Side-chain choices for a minibinder against a TlpA family disulfide reductase

The site on this target, a TlpA family protein disulfide reductase from Comamonadaceae, posed a mixed chemical problem. It offered backbone groups that needed hydrogen-bond partners, set among prolines, methionines and other nonpolar side chains, with polar residues close by.

Target sequence: MPPNRRRCLQLLAGALGGTWGSHALAREATASPPAQVVGRLAPWPARQATPALKALALDGHSRSLPDFAGAPLILNFWATYCAPCRLEMPQFNQLLVRHQARGLRVLAVNHGEMPARVLQFLQTVPFHGDVLLDRSQTQLPAWGGMALPTSFVIDAQGRARFWHMGEIDWLGADVQAALQTVLQG

Starting minibinder, 66 residues: MSEGRDRRLYIIRFSNGRVHLLAVEDGIVIYAFFFKSLEDAYRYIEENPSFFEPFDLEDTYERDRQ

In silico complex, binder last:
Amino acid sequence: MPPNRRRCLQLLAGALGGTWGSHALAREATASPPAQVVGRLAPWPARQATPALKALALDGHSRSLPDFAGAPLILNFWATYCAPCRLEMPQFNQLLVRHQARGLRVLAVNHGEMPARVLQFLQTVPFHGDVLLDRSQTQLPAWGGMALPTSFVIDAQGRARFWHMGEIDWLGADVQAALQTVLQG
Amino acid sequence: MSEGRDRRLYIIRFSNGRVHLLAVEDGIVIYAFFFKSLEDAYRYIEENPSFFEPFDLEDTYERDRQ
């Protein structure tokens, strides 16, 4: 029998499936997680190699970073219970339209959830990028990430250029300026 | 009514030693953190007091993998 802290287990279940995600209203600034300037993409360290990525697509086929080479890529780690992750999805849809001529791809890697839950979620939340499944939860740590959402911006040569841990305004001027450096090259 | 947001921090321990740390604001999970051990989770909290100080840490316990 677990200790008298059963609320925490129920809250986790509720956060995953329910009312926890109904509203993501205006957010007051809090201290962002460490090593990040709030609202800005941080440069990927120039001497640090780009990690590999390998995960299953919703159709069951394996995908890896070379499958997306030749165009700029946003790699996003997310889960259905993560409210700021959900708020980023409409922004990614807008970026895909805006930068369609440059071949921009958005690759949303689901962290640890069952395929059926992800598919059910996507029936109600439009997302026009590619979705991968990391059921073993090994890909985010391989990229040095420890939180959701976490995103990486990858250039057409497959090199990581920027990253951010936490929510970010993908349509904001500072983020767009960083994206332009990748979109041009 | 309330001047502040309701900010709670939940630590969920798994039998394999892994830990999920959920930062919840007004009932909404705004961050999910993943650690290989409870020690790593507490170290991260201690190293980042500006981020975690506003959150009330809730007591948590192991989630069995039965």

Every structure and outcome described here is a computed prediction, untested by experiment.

The starting binder met the target mainly through its third strand, where Val29, Ala32 and Phe34 formed backbone hydrogen bonds with target Ala83, Leu148 and Met146, respectively. Aromatic side chains along that strand added packing, while binder Tyr44 lay against target Met146, and binder Asn48 and Phe51 met the target loop around Pro33 and Pro34. Each design was compared with the reference, meaning the best design up to that point, initially the starting sequence.

The first design, F35K in the third strand, underperformed in silico. Binder Phe35 had rested against target Met146, and with lysine there the complex could not be modelled reliably. Aromatic rings pair well with the polarizable side chain of methionine, so a flexible, charged replacement probably suited this patch poorly.

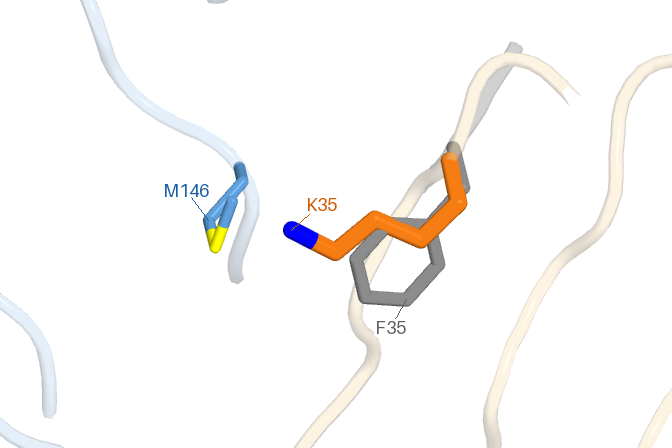
F35K overlaid on the earlier pose near target Met146, with the old side chain in gray, the new one in orange and the target in blue. These views use one predicted model apiece and draw its polar contacts as dashes; only those that persist from model to model count as bonds in the text.

A32L, in the same strand, was predicted to be damaging. Binder Ala32 had shared a backbone hydrogen bond with target Leu148, whereas the leucine design had no dependable placement. Backbone pairing requires a close approach, which a bulkier side chain may have obstructed.

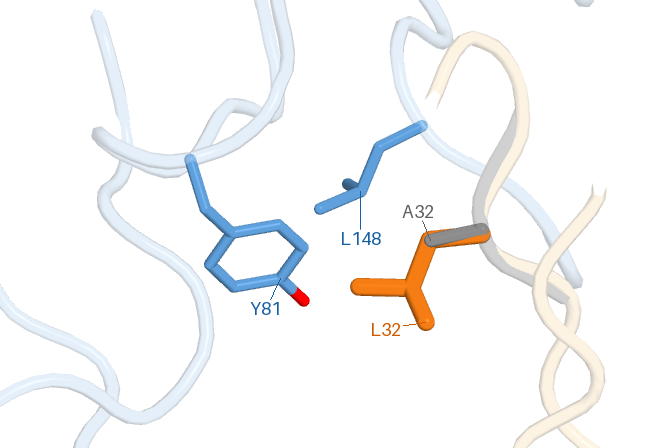
A32L overlaid on the earlier pose, with target Tyr81 and Leu148.

For F34W, also in the third strand, the predicted effect was negative. Binder Phe34 had nestled among target His111, Leu140, Ala147 and Leu148 while its backbone bonded to Met146. No convincing binding arrangement emerged with tryptophan, which suggests that this largely nonpolar recess could not easily take the larger ring system.

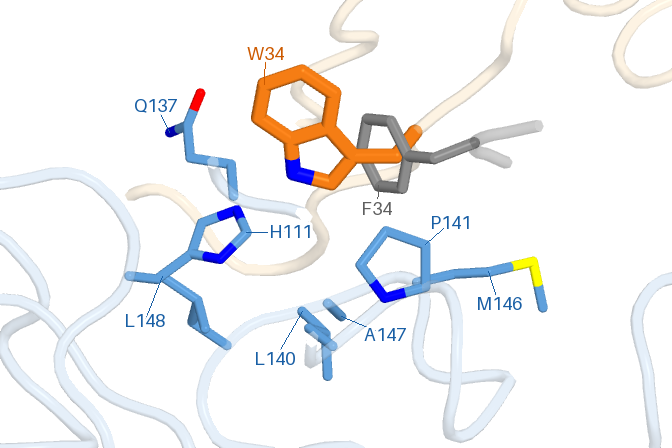
F34W among target His111, Gln137, Leu140, Pro141, Met146, Ala147 and Leu148.

L57W, in a loop after the binder's second helix, outperformed the reference in silico by a wide margin. Neither leucine nor tryptophan held a consistent target contact here. The binder shifted, however, so that its Ala32 packed against target Leu148, its Tyr44 reached target Pro33, and its Asn48 hydrogen-bonded to target Ser32. The benefit may therefore have been indirect, perhaps through the way the loop settled. This design became the reference.

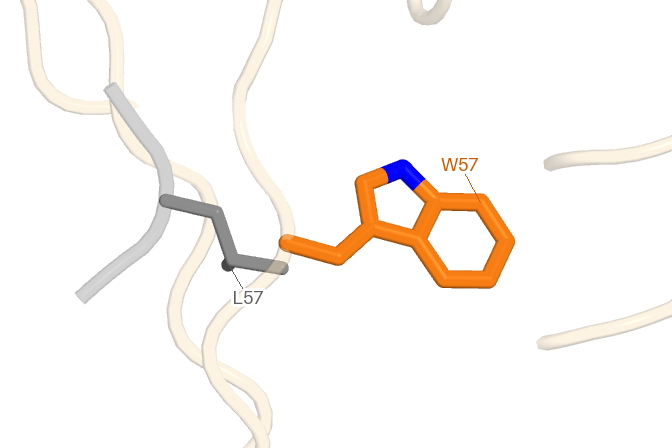
L57W, with no target residue near enough to be drawn.

With F51L in the second helix, the modelled interface deteriorated sharply. Binder Phe51 had lain against target Pro33, and the leucine design could not be placed with confidence. Proline rings stack favorably on aromatic faces, so hydrophobicity without a flat ring was probably insufficient.

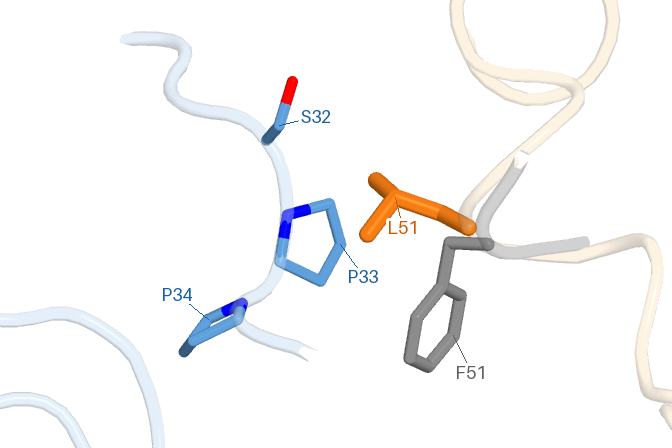
F51L overlaid on the earlier pose, with target Ser32, Pro33 and Pro34.

Predicted affinity was lower for D26S, in the loop before the third strand. Neither residue engaged the target consistently, but the binder moved, separating its Tyr31 from target Pro33 and breaking the hydrogen bond from its Asn48 to target Ser32. Aspartate often stabilizes turns and may have helped position the strand.

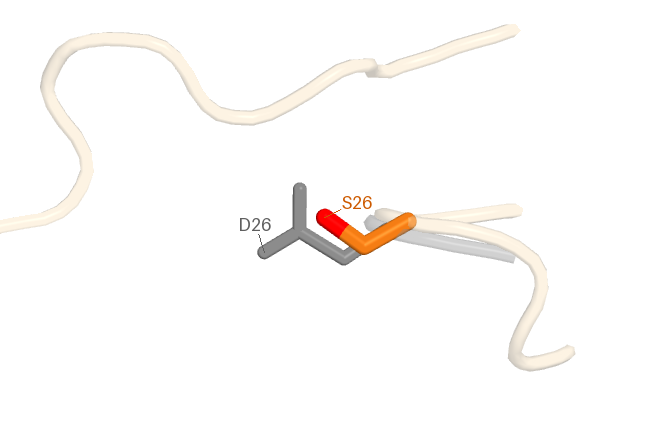
D26S with the old binder overlaid on the new pose and no target residue within drawing range.

I30W, in the third strand, underperformed in silico. Binder Ile30 had only grazed target Pro84, whereas tryptophan packed against Ala83, Pro84 and Leu87. In the shifted complex, binder Tyr31 lost its packing with target Gly166, binder Ala32 its packing with Leu148, and binder Asn48 its bond to Ser32. The large ring apparently gained local contact at the expense of the overall fit.

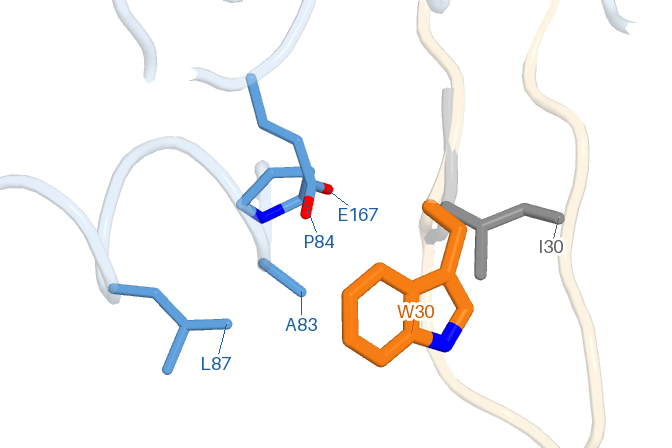
I30W with the old binder overlaid on the new pose, beside target Ala83, Pro84, Leu87 and Glu167.

P54L, just after the second helix, had a negative predicted effect. The position had no lasting target contact with either side chain, yet the binder shifted and its Asn48 again lost the bond to target Ser32. Proline restricts the backbone, so replacing it may have loosened the loop.

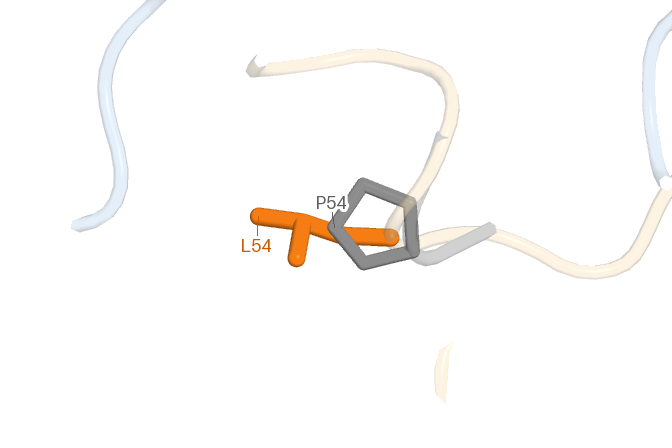
P54L with the old binder overlaid on the new pose and no target residue close enough to show.

The loop mutation K36Y was predicted to be damaging. Binder Lys36 had brushed target His23, and tyrosine made only glancing contact with target Pro141. As the binder moved, its Tyr31 and Phe33 came away from target Pro33 and its Asn48 from Ser32. The new ring seemingly offered too little to offset those losses.

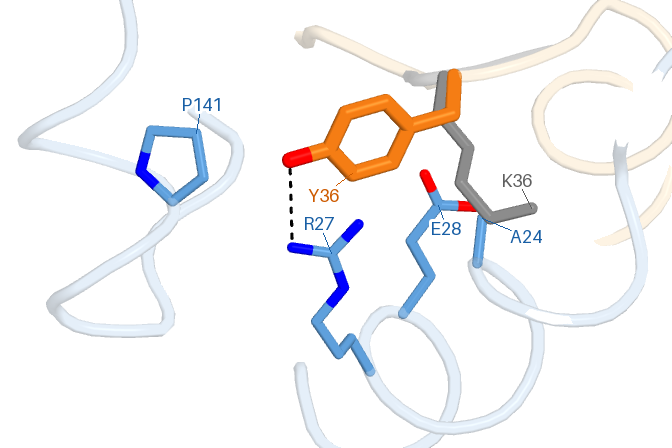
K36Y with the old binder overlaid on the new pose, near target Ala24, Arg27, Glu28 and Pro141.

With I28E in the third strand, predicted affinity was higher. Binder Ile28 had scarcely reached target Ala83, while glutamate packed against it and formed a salt bridge with Arg86 in the same target helix. The binder shifted, bringing its Tyr31 onto target Met165 and taking its Tyr31, Phe33 and Tyr44 off target Pro33. Charge pairing plausibly outweighed the lost packing. The reference now carried both L57W and I28E.

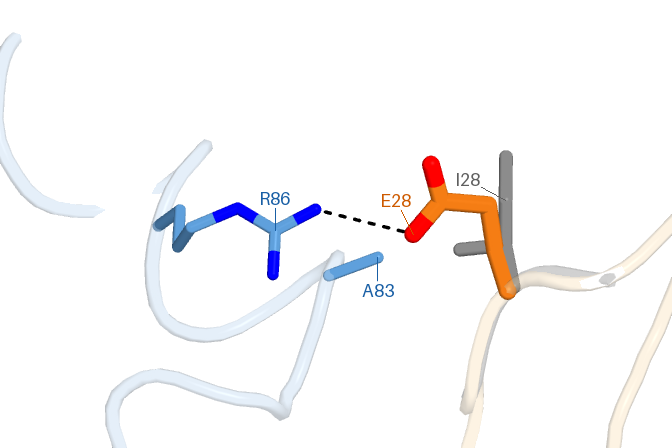
I28E with the old binder overlaid on the new pose, beside target Ala83 and Arg86.

F55T, in the loop after the second helix, underperformed that reference in silico. Neither side chain had a steady partner on the target, but the binder adopted a different pose. The contacts did not explain this, although phenylalanine may have supported the binder's own fold.

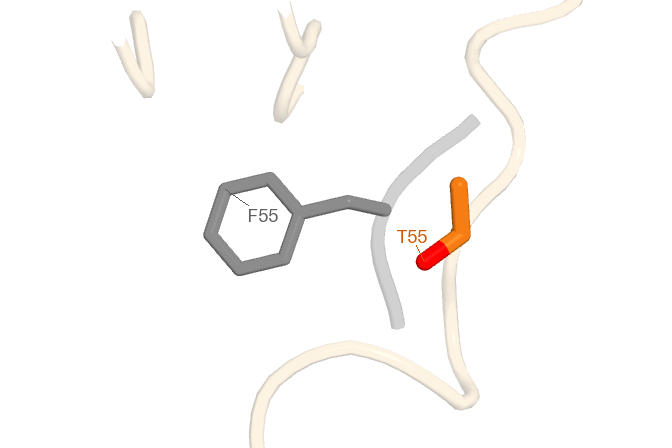
F55T with the old binder overlaid on the new pose and no target residue near enough to appear.

E53N, in the second helix, was predicted to be tolerated, with essentially no change, and was not kept. Binder Glu53 had lacked a regular target contact, while asparagine gained a backbone hydrogen bond with target Arg6 in a shifted pose. A peripheral bond competes with water, which may be why it added little.

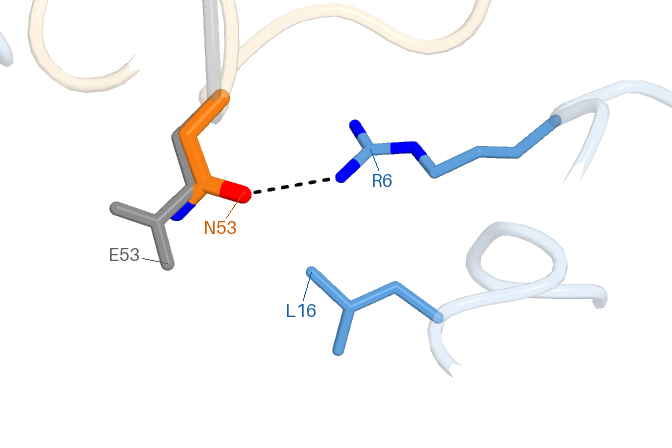
E53N with the old binder overlaid on the new pose, near target Arg6 and Leu16.

E46D, in the first helix, left predicted affinity about the same, and the reference stood. Neither acid held on to the target, and shortening the side chain preserved its charge. The binder shifted and its Tyr31 lost contact with target Met165, suggesting that this packing was dispensable.

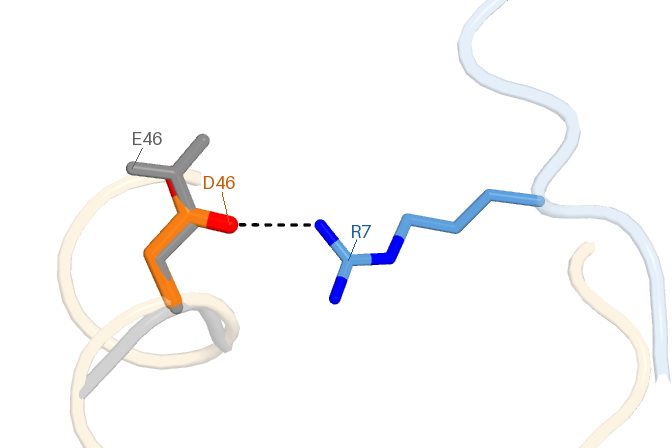
E46D with the old binder overlaid on the new pose, near target Arg7.

The predicted effect of the loop mutation W57F was neutral. In the reference carrying I28E, binder Trp57 had come to lie against target Asn4, Arg5 and Leu9, with a hydrogen bond to the Asn4 backbone. Phenylalanine retained none of this in its shifted pose. Together with the earlier gain over leucine, this suggested that an aromatic ring mattered more than those particular contacts. Trp57 was kept.

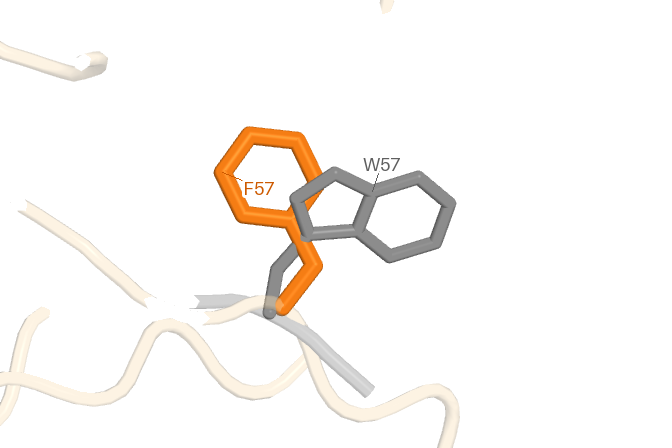
W57F with the old binder overlaid on the new pose and no target residue within drawing range.

A32T, in the third strand, was predicted to be severely damaging. Binder Ala32 had both packed against target Leu148 and bonded to its backbone, and threonine left no trustworthy model of the complex. Leucine and threonine differ in polarity but are both larger than alanine, making crowding the likeliest shared explanation.

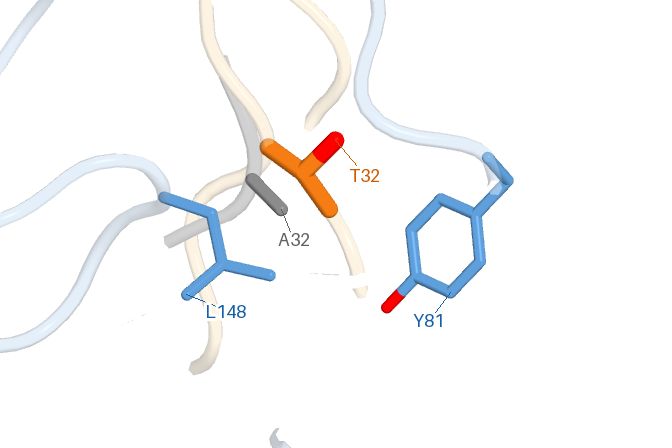
A32T beside target Tyr81 and Leu148.

With the loop mutation E58G, the modelled interface improved, and the change was kept. Neither glutamate nor glycine contacted the target consistently. The binder shifted so that its Tyr44 regained target Pro33 while its Trp57 left target Arg5. Added flexibility or the removal of a charge may have helped, but the contacts did not settle the cause.

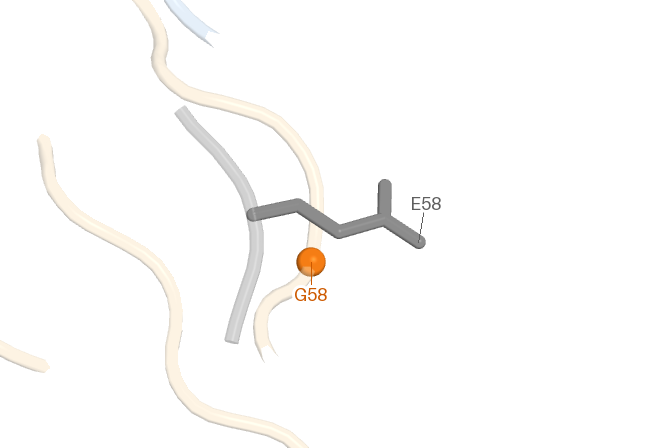
E58G with the old binder overlaid on the new pose and no target residue close enough to show.

The best design combined I28E, L57W and E58G. It far outperformed the start in silico, and its interface was predicted with confidence.

Final sequence: MSEGRDRRLYIIRFSNGRVHLLAVEDGEVIYAFFFKSLEDAYRYIEENPSFFEPFDWGDTYERDRQ

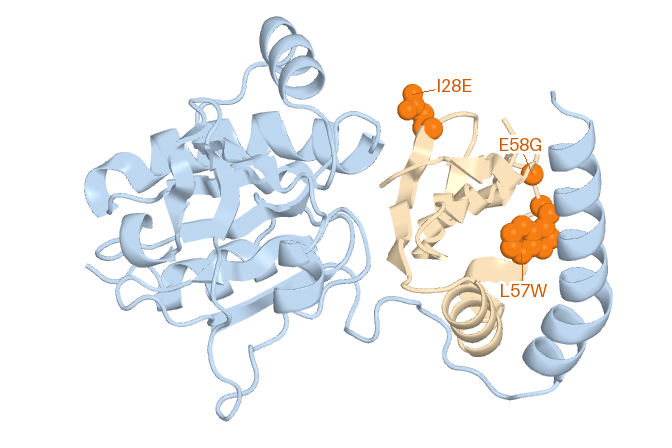
The whole final complex, with the target in pale blue, the binder in pale orange and the side chains that differ from the start as orange spheres.

The predictions favored a binder whose third strand carried the interface, with Val29, Ala32 and Phe34 paired to the backbone of target Ala83, Leu148 and Met146. Along that strand they preferred an acid at position 28 facing target Arg86, a small alanine at 32 against target Tyr81 and Leu148, and phenylalanines at 34, in the recess by target His111 and Leu140, and at 35, on target Met146. Binder Tyr31 and Phe33 covered target Gly166 and Ala147. Around this core, binder Tyr42 met target Leu12 and Trp20, binder Tyr44 and Asn48 met Pro33, and binder His20 and Gln66 met Gln137, although these supporting positions were never varied.

Away from the strand, the models favored aromatic rings at binder positions 51 and 57 and glycine at 58, even though none was among the final interface contacts. They argued against extra bulk at positions 30, 32 and 34, lysine at 35 and tyrosine at 36. They also favored keeping binder Asp26, Pro54 and Phe55, so a loop residue that stood clear of the target was not necessarily free to change.